The starting design was a 126-residue nanobody directed at a DUF4806 domain-containing protein from the firefly Photinus pyralis, numbered here sequentially rather than by an antibody scheme. All structures and outcomes came from computation, not experiment.

Target: MERQLTENPDLKKFMVSYCSSFGGHKVDEVTKIILKKLLSNKLAGNYSWLGAKKKMSFSGLQIAEVILSAVKRNKSLVGATEKDVIDSIKNWLRHAAARYSNQCKKNQNQEIQ

Starting binder: QVQLVESGGGLVQAGGSLRLSCAASGRTFGASVMGWFRQAPGKEREIVGAINWYDGETYYADSVRGRVTISRDYAQNTVYLQMNSLKPEDTAVYYCAATAGFNVEGFGDESNIDYWGQGTQVTVSS

Computed backbone of the complex, before any changes:
């Protein structure tokens, strides 16, 4: 993902446009929709915004720039701030491991029954 | 814009094998993850598995894990679903699907799917 975005400016531009088209009424809602399309819960669990607690830094990624640019371009979210998007990303990353654990439990219970 | 065409469906005996193909056309950046869903009569459509086109990362639903393999062919813009040890419970319409998003695990949420194929019937007899 990161390598493809770094090596292909046209792919990055496409992804900004794609992610800017999602509907929603709140920055948090739209940001989470974008995050779900771009990252699995398993992968997201390896990141924090600045790389605290031995996690990898999300803030330096091309994907972070894609998300920030896409929300800024979203016409449904007039007045959205960069801080609002970053706060939403931080919260979503923080809970990723719990989401992954719950996802695994639901899948096992459905298959066993 | 991406167009998906499934092939390879049909009738097979329990314990047998079948390979489905999904040929994609028009895919410049619109199909970062491709995969398969299935819908048995009277049931909700469910994920079978998915593959990230760029890195080959795969995901399989637990109901089919160990019995299916998803692979890609860059030259033909095609994704394959190899199914082995087929059971009558595997009888369903199988749909190819794609999304521009990169999340293989999120593929099971149909709201993340951007493109659907027409479906191909797989029937596993006892």
């Amino acid at each position: 993902m990161e390598r493809q975005l770094t090596e292909n400016p046209d792919l990055k531009k496409f992804m900004v446009s794609y992610c800017s088209s999602f509907g929603g009424h709140k920055v948090d809602e739209v940001t989470k929709i974008i995050l779900k399309k771009l990252l699995s819960n398993k992968l997201a669990g390896n990141y924090s915004w600045l790389g605290a607690k031995k996690k990898m830094s999300f803030s330096g990624l091309q994907i972070a720039e894609v998300i920030l640019s896409a929300v800024k371009r979203n016409k449904s979210l007039v007045g959205a701030t960069e801080k609002d998007v970053i706060d939403s990303i931080k919260n979503w990353l923080r809970h990723a491991a719990a989401r992954y654990s719950n996802q695994c439990k639901k899948n096992q219970n459905q298959e066993i029954q | 814009q991406v167009q998906l065409v499934e092939s390879g469906g049909g009738l097979v005996q329990a314990g047998g094998s079948l390979r489905l193909s999904c040929a994609a056309s028009g895919r410049t950046f619109g199909a970062s993850v491709m995969g398969w869903f299935r819908q048995a009569p009277g049931k909700e459509r469910e994920i079978v598995g998915a593959i990230n086109w760029y890195d080959g990362e795969t995901y399989y639903a637990d109901s089919v894990r160990g019995r299916v393999t998803i692979s890609r062919d860059y030259a033909q813009n095609t994704v394959y679903l190899q199914m082995n040890s087929l059971k009558p419970e595997d009888t369903a319409v199988y749909y190819c699907a794609a999304t521009a998003g990169f999340n293989v695990e999120g593929f099971g949420d149909e709201s993340n799917i951007d493109y659907w194929g027409q479906g191909t019937q797989v029937t596993v007899s006892s």

The binder leaned on a largely helical surface, mostly through CDR3. Its A100 and D114 met target Y18, F102 lay against target M1, M15 and L38, and N103 hydrogen-bonded to the target backbone at K36, K37 and L39. From CDR1, F29 covered target N8, D10, L11 and F14, while Y54 in CDR2 reached target Q4.

The first round tried T99S, at a CDR3 threonine that only grazed target Y18. The substitution seemed to hurt predicted binding badly, and no reliable pose emerged. So faint a contact did not explain the loss, though threonine's branched side chain may have supported the loop.

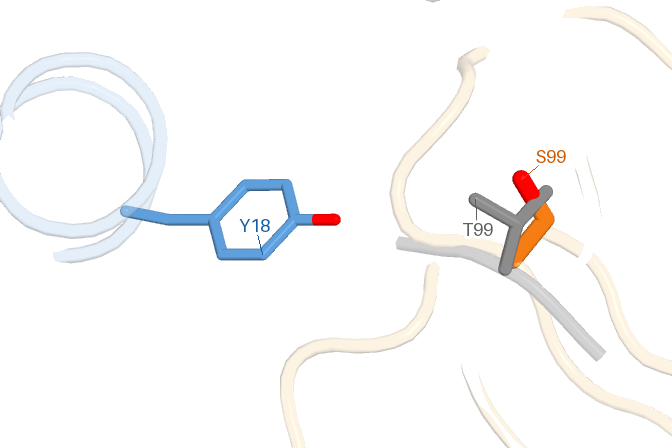
T99S beside target Y18, with the old side chain gray, the new one orange and the target's residues blue. Here and below, any dashes link polar atoms that lie close in one sampled model; a bond that most other predictions lack is treated as absent in the text.

Next came E105Y, replacing a CDR3 glutamate that rested on target S40. It was likely a large setback, since the complex could no longer be modelled with confidence. A bulky, neutral ring may have suited this polar spot less than a flexible acid.

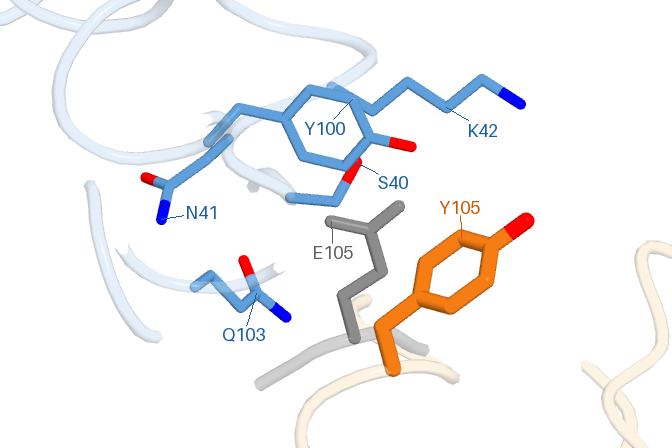
E105Y among target S40, N41, K42, Y100 and Q103.

F29M+G101K+E105H altered the phenylalanine on the target's L11 and F14, a glycine skimming target Y18 and K37, and the glutamate on target S40. Carrying all three, the binder was severely impaired in predicted binding and had no settled pose. Lysine near target K37 could have been repelled, but the blame could not be apportioned.

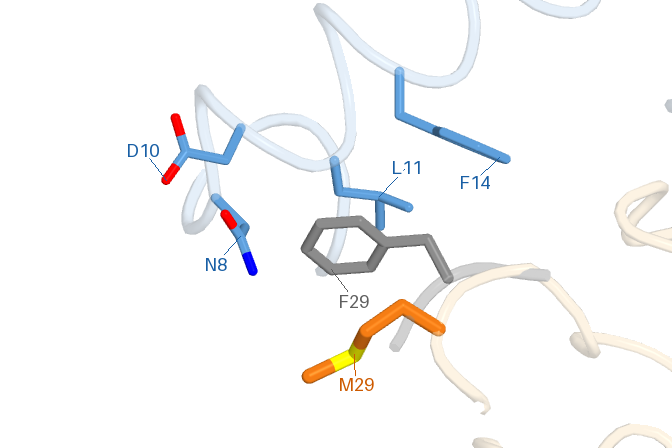
F29M overlaid on the earlier pose, with target N8, D10, L11 and F14.

E57D+A100S+E105D shortened a CDR2 glutamate with no lasting target contact, added a hydroxyl to the alanine against target F14 and Y18, and shortened the glutamate on target S40. Once these were introduced, predicted binding weakened sharply and the placement became uncertain. Chemically modest substitutions had added up to a large loss, with no single cause identifiable.

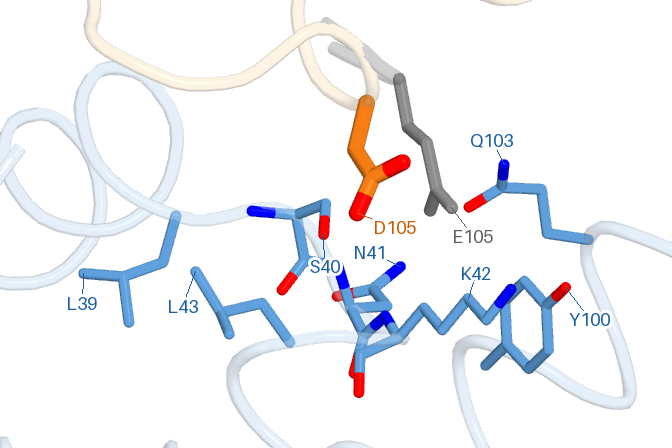
E105D overlaid on the earlier pose, near target S40, N41, K42 and Q103.

N112W placed tryptophan at a CDR3 position whose backbone hydrogen-bonded to target K37. The binder's predicted affinity rose greatly, and this variant became the incumbent. The backbone bond survived, and the new ring lay against target K36 and K37. Lysine has a long hydrocarbon stem beneath its charge, and covering such stems probably supplied the gain. Elsewhere, binder T99 acquired a hydrogen bond to target Y18, and binder E105 one to target Q103.

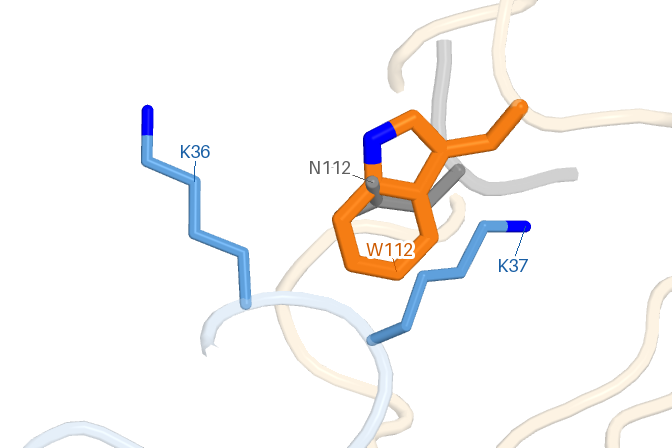
N112W with target K36 and K37.

On that background, Y54R replaced the CDR2 tyrosine, which now touched target Q4 and L11. It came out far behind the incumbent in the predictions, without a credible pose. A charged, flexible side chain was presumably a poor substitute for a ring beside leucine.

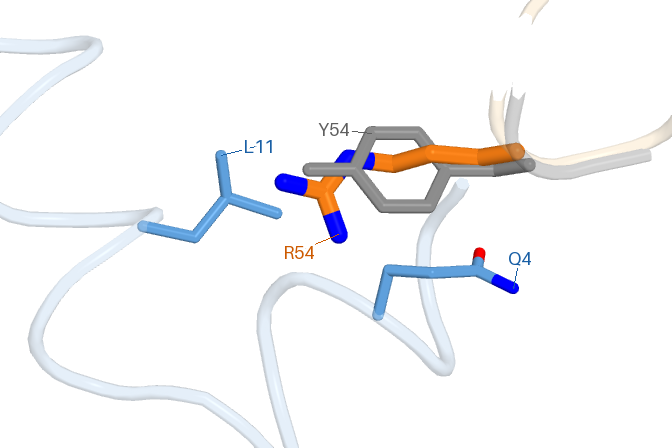
Y54R overlaid on the earlier pose, with target Q4 and L11.

F29H+T99Y+A100L changed the binder's ring on target D10, L11 and F14, the threonine bonded to target Y18 and K37, and the alanine on target F14 and Y18. The set appeared very damaging to modelled binding and gave no dependable complex. Two enlarged neighbors may have crowded target Y18, although the more polar histidine could also have contributed.

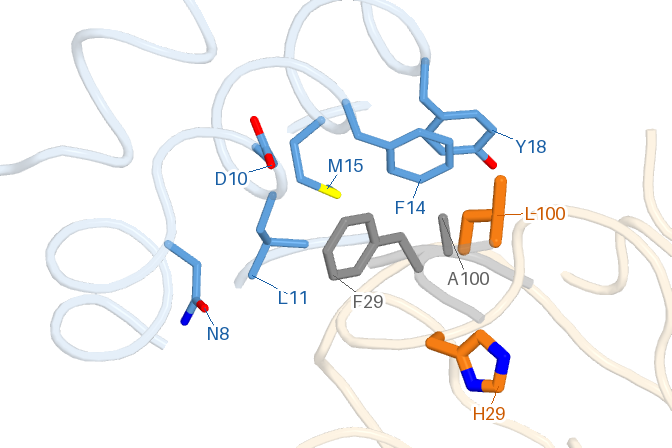
A100L and F29H with target N8, D10, L11, F14, M15 and Y18.

F102Q exchanged the CDR3 phenylalanine that sat against target M1, L5 and L38 and shared a backbone hydrogen bond with target K37. This was predicted to be a major setback, and the binder found no clear position. Glutamine could in principle have kept the backbone bond, so the likelier trouble was a polar amide among nonpolar side chains.

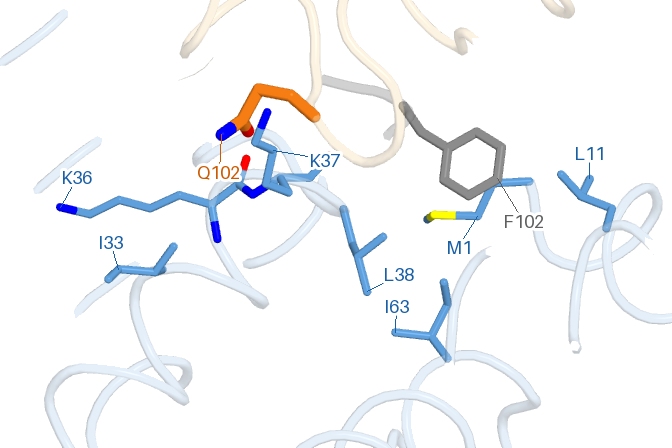
F102Q overlaid on the earlier pose, near target M1, L11, K37, L38 and I63.

E105Y was then tried in the W112 design, where the glutamate both touched target S40 and hydrogen-bonded to target Q103. With tyrosine, the binder was greatly impaired in computed binding relative to the incumbent, again lacking a trustworthy pose. The tryptophan evidently could not compensate for the exchange of acid for ring.

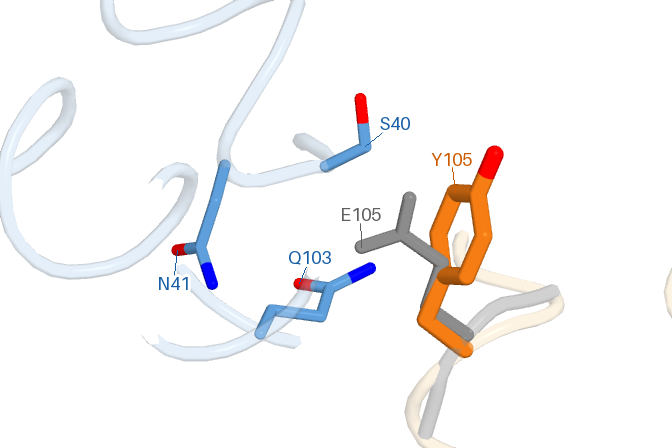
E105Y overlaid on the earlier pose, with target S40, N41 and Q103.

Y54K put lysine in place of the tyrosine on target Q4 and L11. Predicted binding weakened drastically, and no convincing arrangement remained. As with arginine, the loss of a flat surface, the arrival of a positive charge, or both could have been responsible.

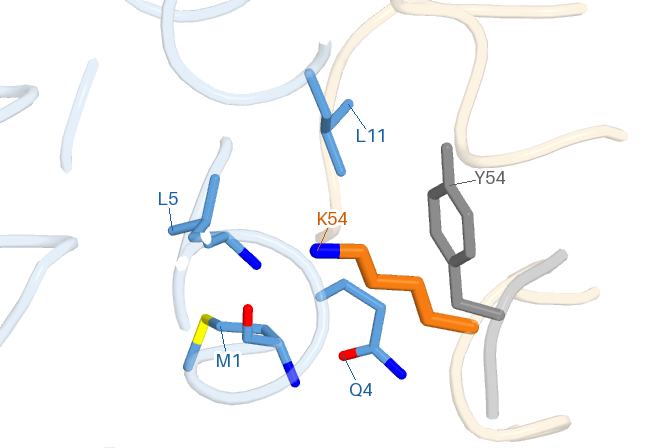
Y54K overlaid on the earlier pose, with target M1, Q4, L5 and L11.

G101S+F102L+D114E changed three CDR3 residues. The glycine had brushed target M15 and K37, the phenylalanine had lain on target M1, L5 and L38, and the aspartate had contacted and hydrogen-bonded to target Y18. Predicted affinity rose clearly, and all three substitutions were carried forward.

S101 nestled against target K37, hydrogen-bonding to that residue's backbone and, through its own backbone, to target Y18. L102 met target M1, M15 and L38 and kept the backbone bond to target K37, while E114 only grazed target Y18. Binder Y54 also reached target M1, and binder E105 bonded to the backbone of target N41. Against this, binder R27 left target F14, and binder T99 lost its bond to target Y18. The serine's bonds offered a plausible explanation, but this round could not separate the three contributions.

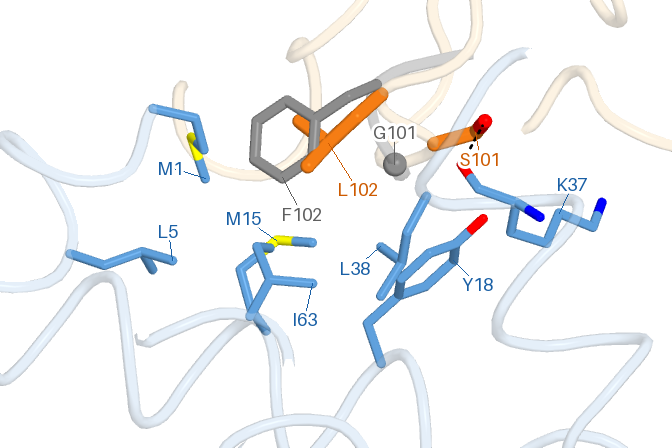
F102L and G101S with target M1, L5, M15, Y18, K37, L38 and I63.

F29Y added a hydroxyl to the CDR1 ring on target D10, L11 and F14. The variant came out about level in predicted binding, and F29 was retained. Tyrosine preserved those contacts and added a hydrogen bond to target N8. That bond may merely have replaced bonds to water, leaving little net gain.

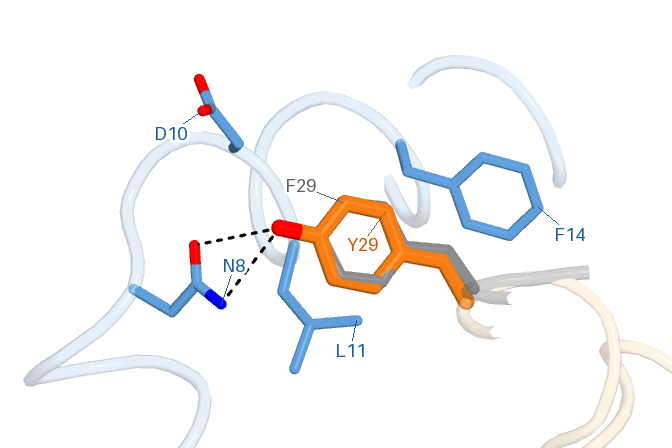
F29Y with target N8, D10, L11 and F14.

S101P replaced the serine that linked the binder to target Y18 and K37. It seemed to harm predicted binding severely, leaving the pose unresolved. Proline has neither a hydroxyl nor a backbone NH, and its rigid ring may also have distorted the loop.

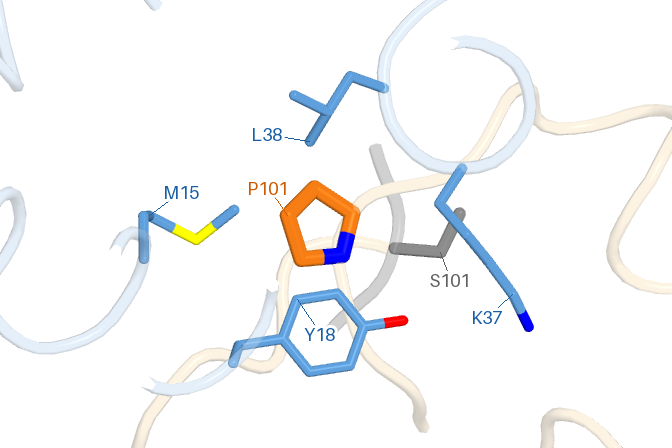
S101P overlaid on the earlier pose, with target M15, Y18, K37 and L38.

Y54R returned in the current incumbent, whose tyrosine touched target M1, Q4 and L11. It was likely another large step backward, with no well-defined complex. The result reinforced the inference that this partly nonpolar patch preferred a ring to a cation.

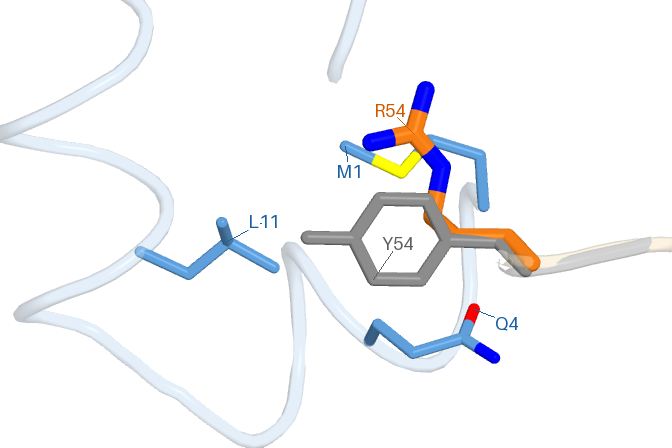
Y54R overlaid on the earlier pose, with target M1, Q4 and L11.

S101G removed the side chain that contacted target K37 and bonded to its backbone, leaving L102 and E114 in place. Carrying glycine, the binder was plainly poorer in predicted binding, and the serine stayed. G101 only skimmed target Y18 and K37, and binder E105 lost its bond to target N41. Binder E114 now contacted and hydrogen-bonded to target Y18, apparently without making up the difference. This reversion showed that the serine itself contributed to the prediction, probably by fastening the loop to the target.

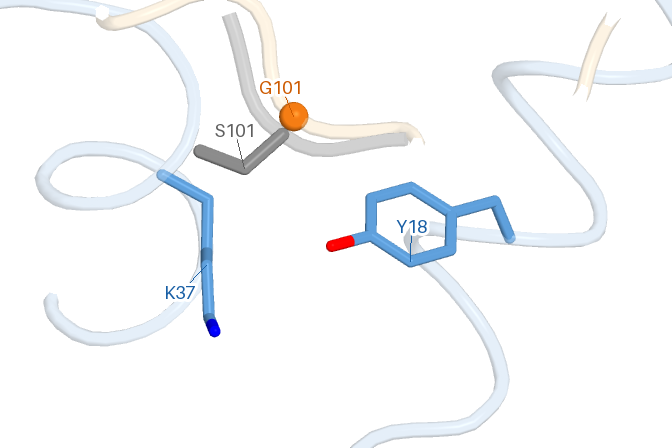
S101G with target Y18 and K37.

L102N substituted asparagine for the leucine among target M1, M15 and L38. With this change, predicted binding fell steeply and no pose held up. Asparagine is close to leucine in shape, so the loss, like that with glutamine, pointed to polarity as the problem.

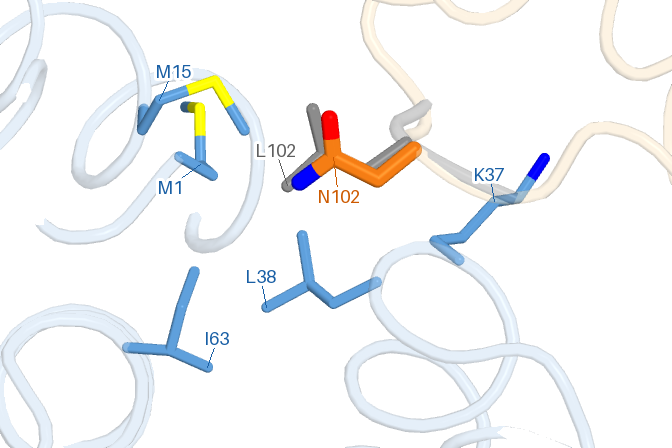
L102N overlaid on the earlier pose, with target M1, M15, K37, L38 and I63.

The best design overall carried G101S+F102L+N112W+D114E. It had a confidently modelled interface and was predicted to bind far better than the start.

Final binder: QVQLVESGGGLVQAGGSLRLSCAASGRTFGASVMGWFRQAPGKEREIVGAINWYDGETYYADSVRGRVTISRDYAQNTVYLQMNSLKPEDTAVYYCAATASLNVEGFGDESWIEYWGQGTQVTVSS

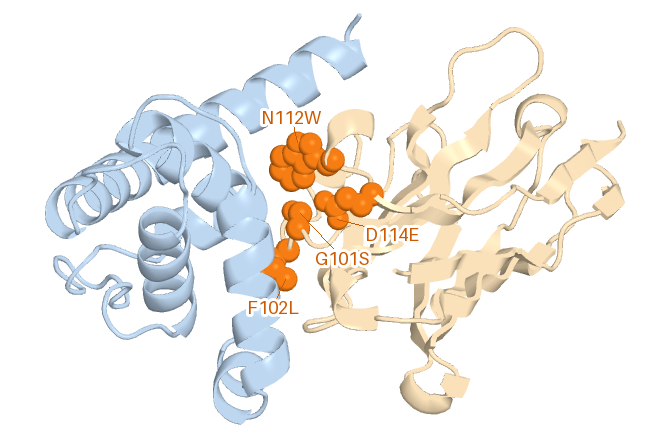
The final complex, with the target pale blue, the binder pale orange and the side chains that differ from the start as orange spheres.

Against this target, the predictions favored a binder whose CDR3 gripped the stretch from target K36 to N41. That meant tryptophan at 112 across the target's K36 and K37, serine at 101 bonded to target Y18 and K37, and a nonpolar residue at 102, leucine or phenylalanine, against target M1 and L38. Binder N103 supplied hydrogen bonds to the target backbone and A100 met target F14 and Y18, though the first was never varied and the second never alone. Aromatic rings completed the interface, with phenylalanine or tyrosine at 29 and tyrosine at 54. The predictions also favored keeping T99 and E105, while the separate value of E114 remained unknown. They disfavored polar amides at 102, positive charges at 54, proline or glycine at 101, serine at 99 and tyrosine at 105.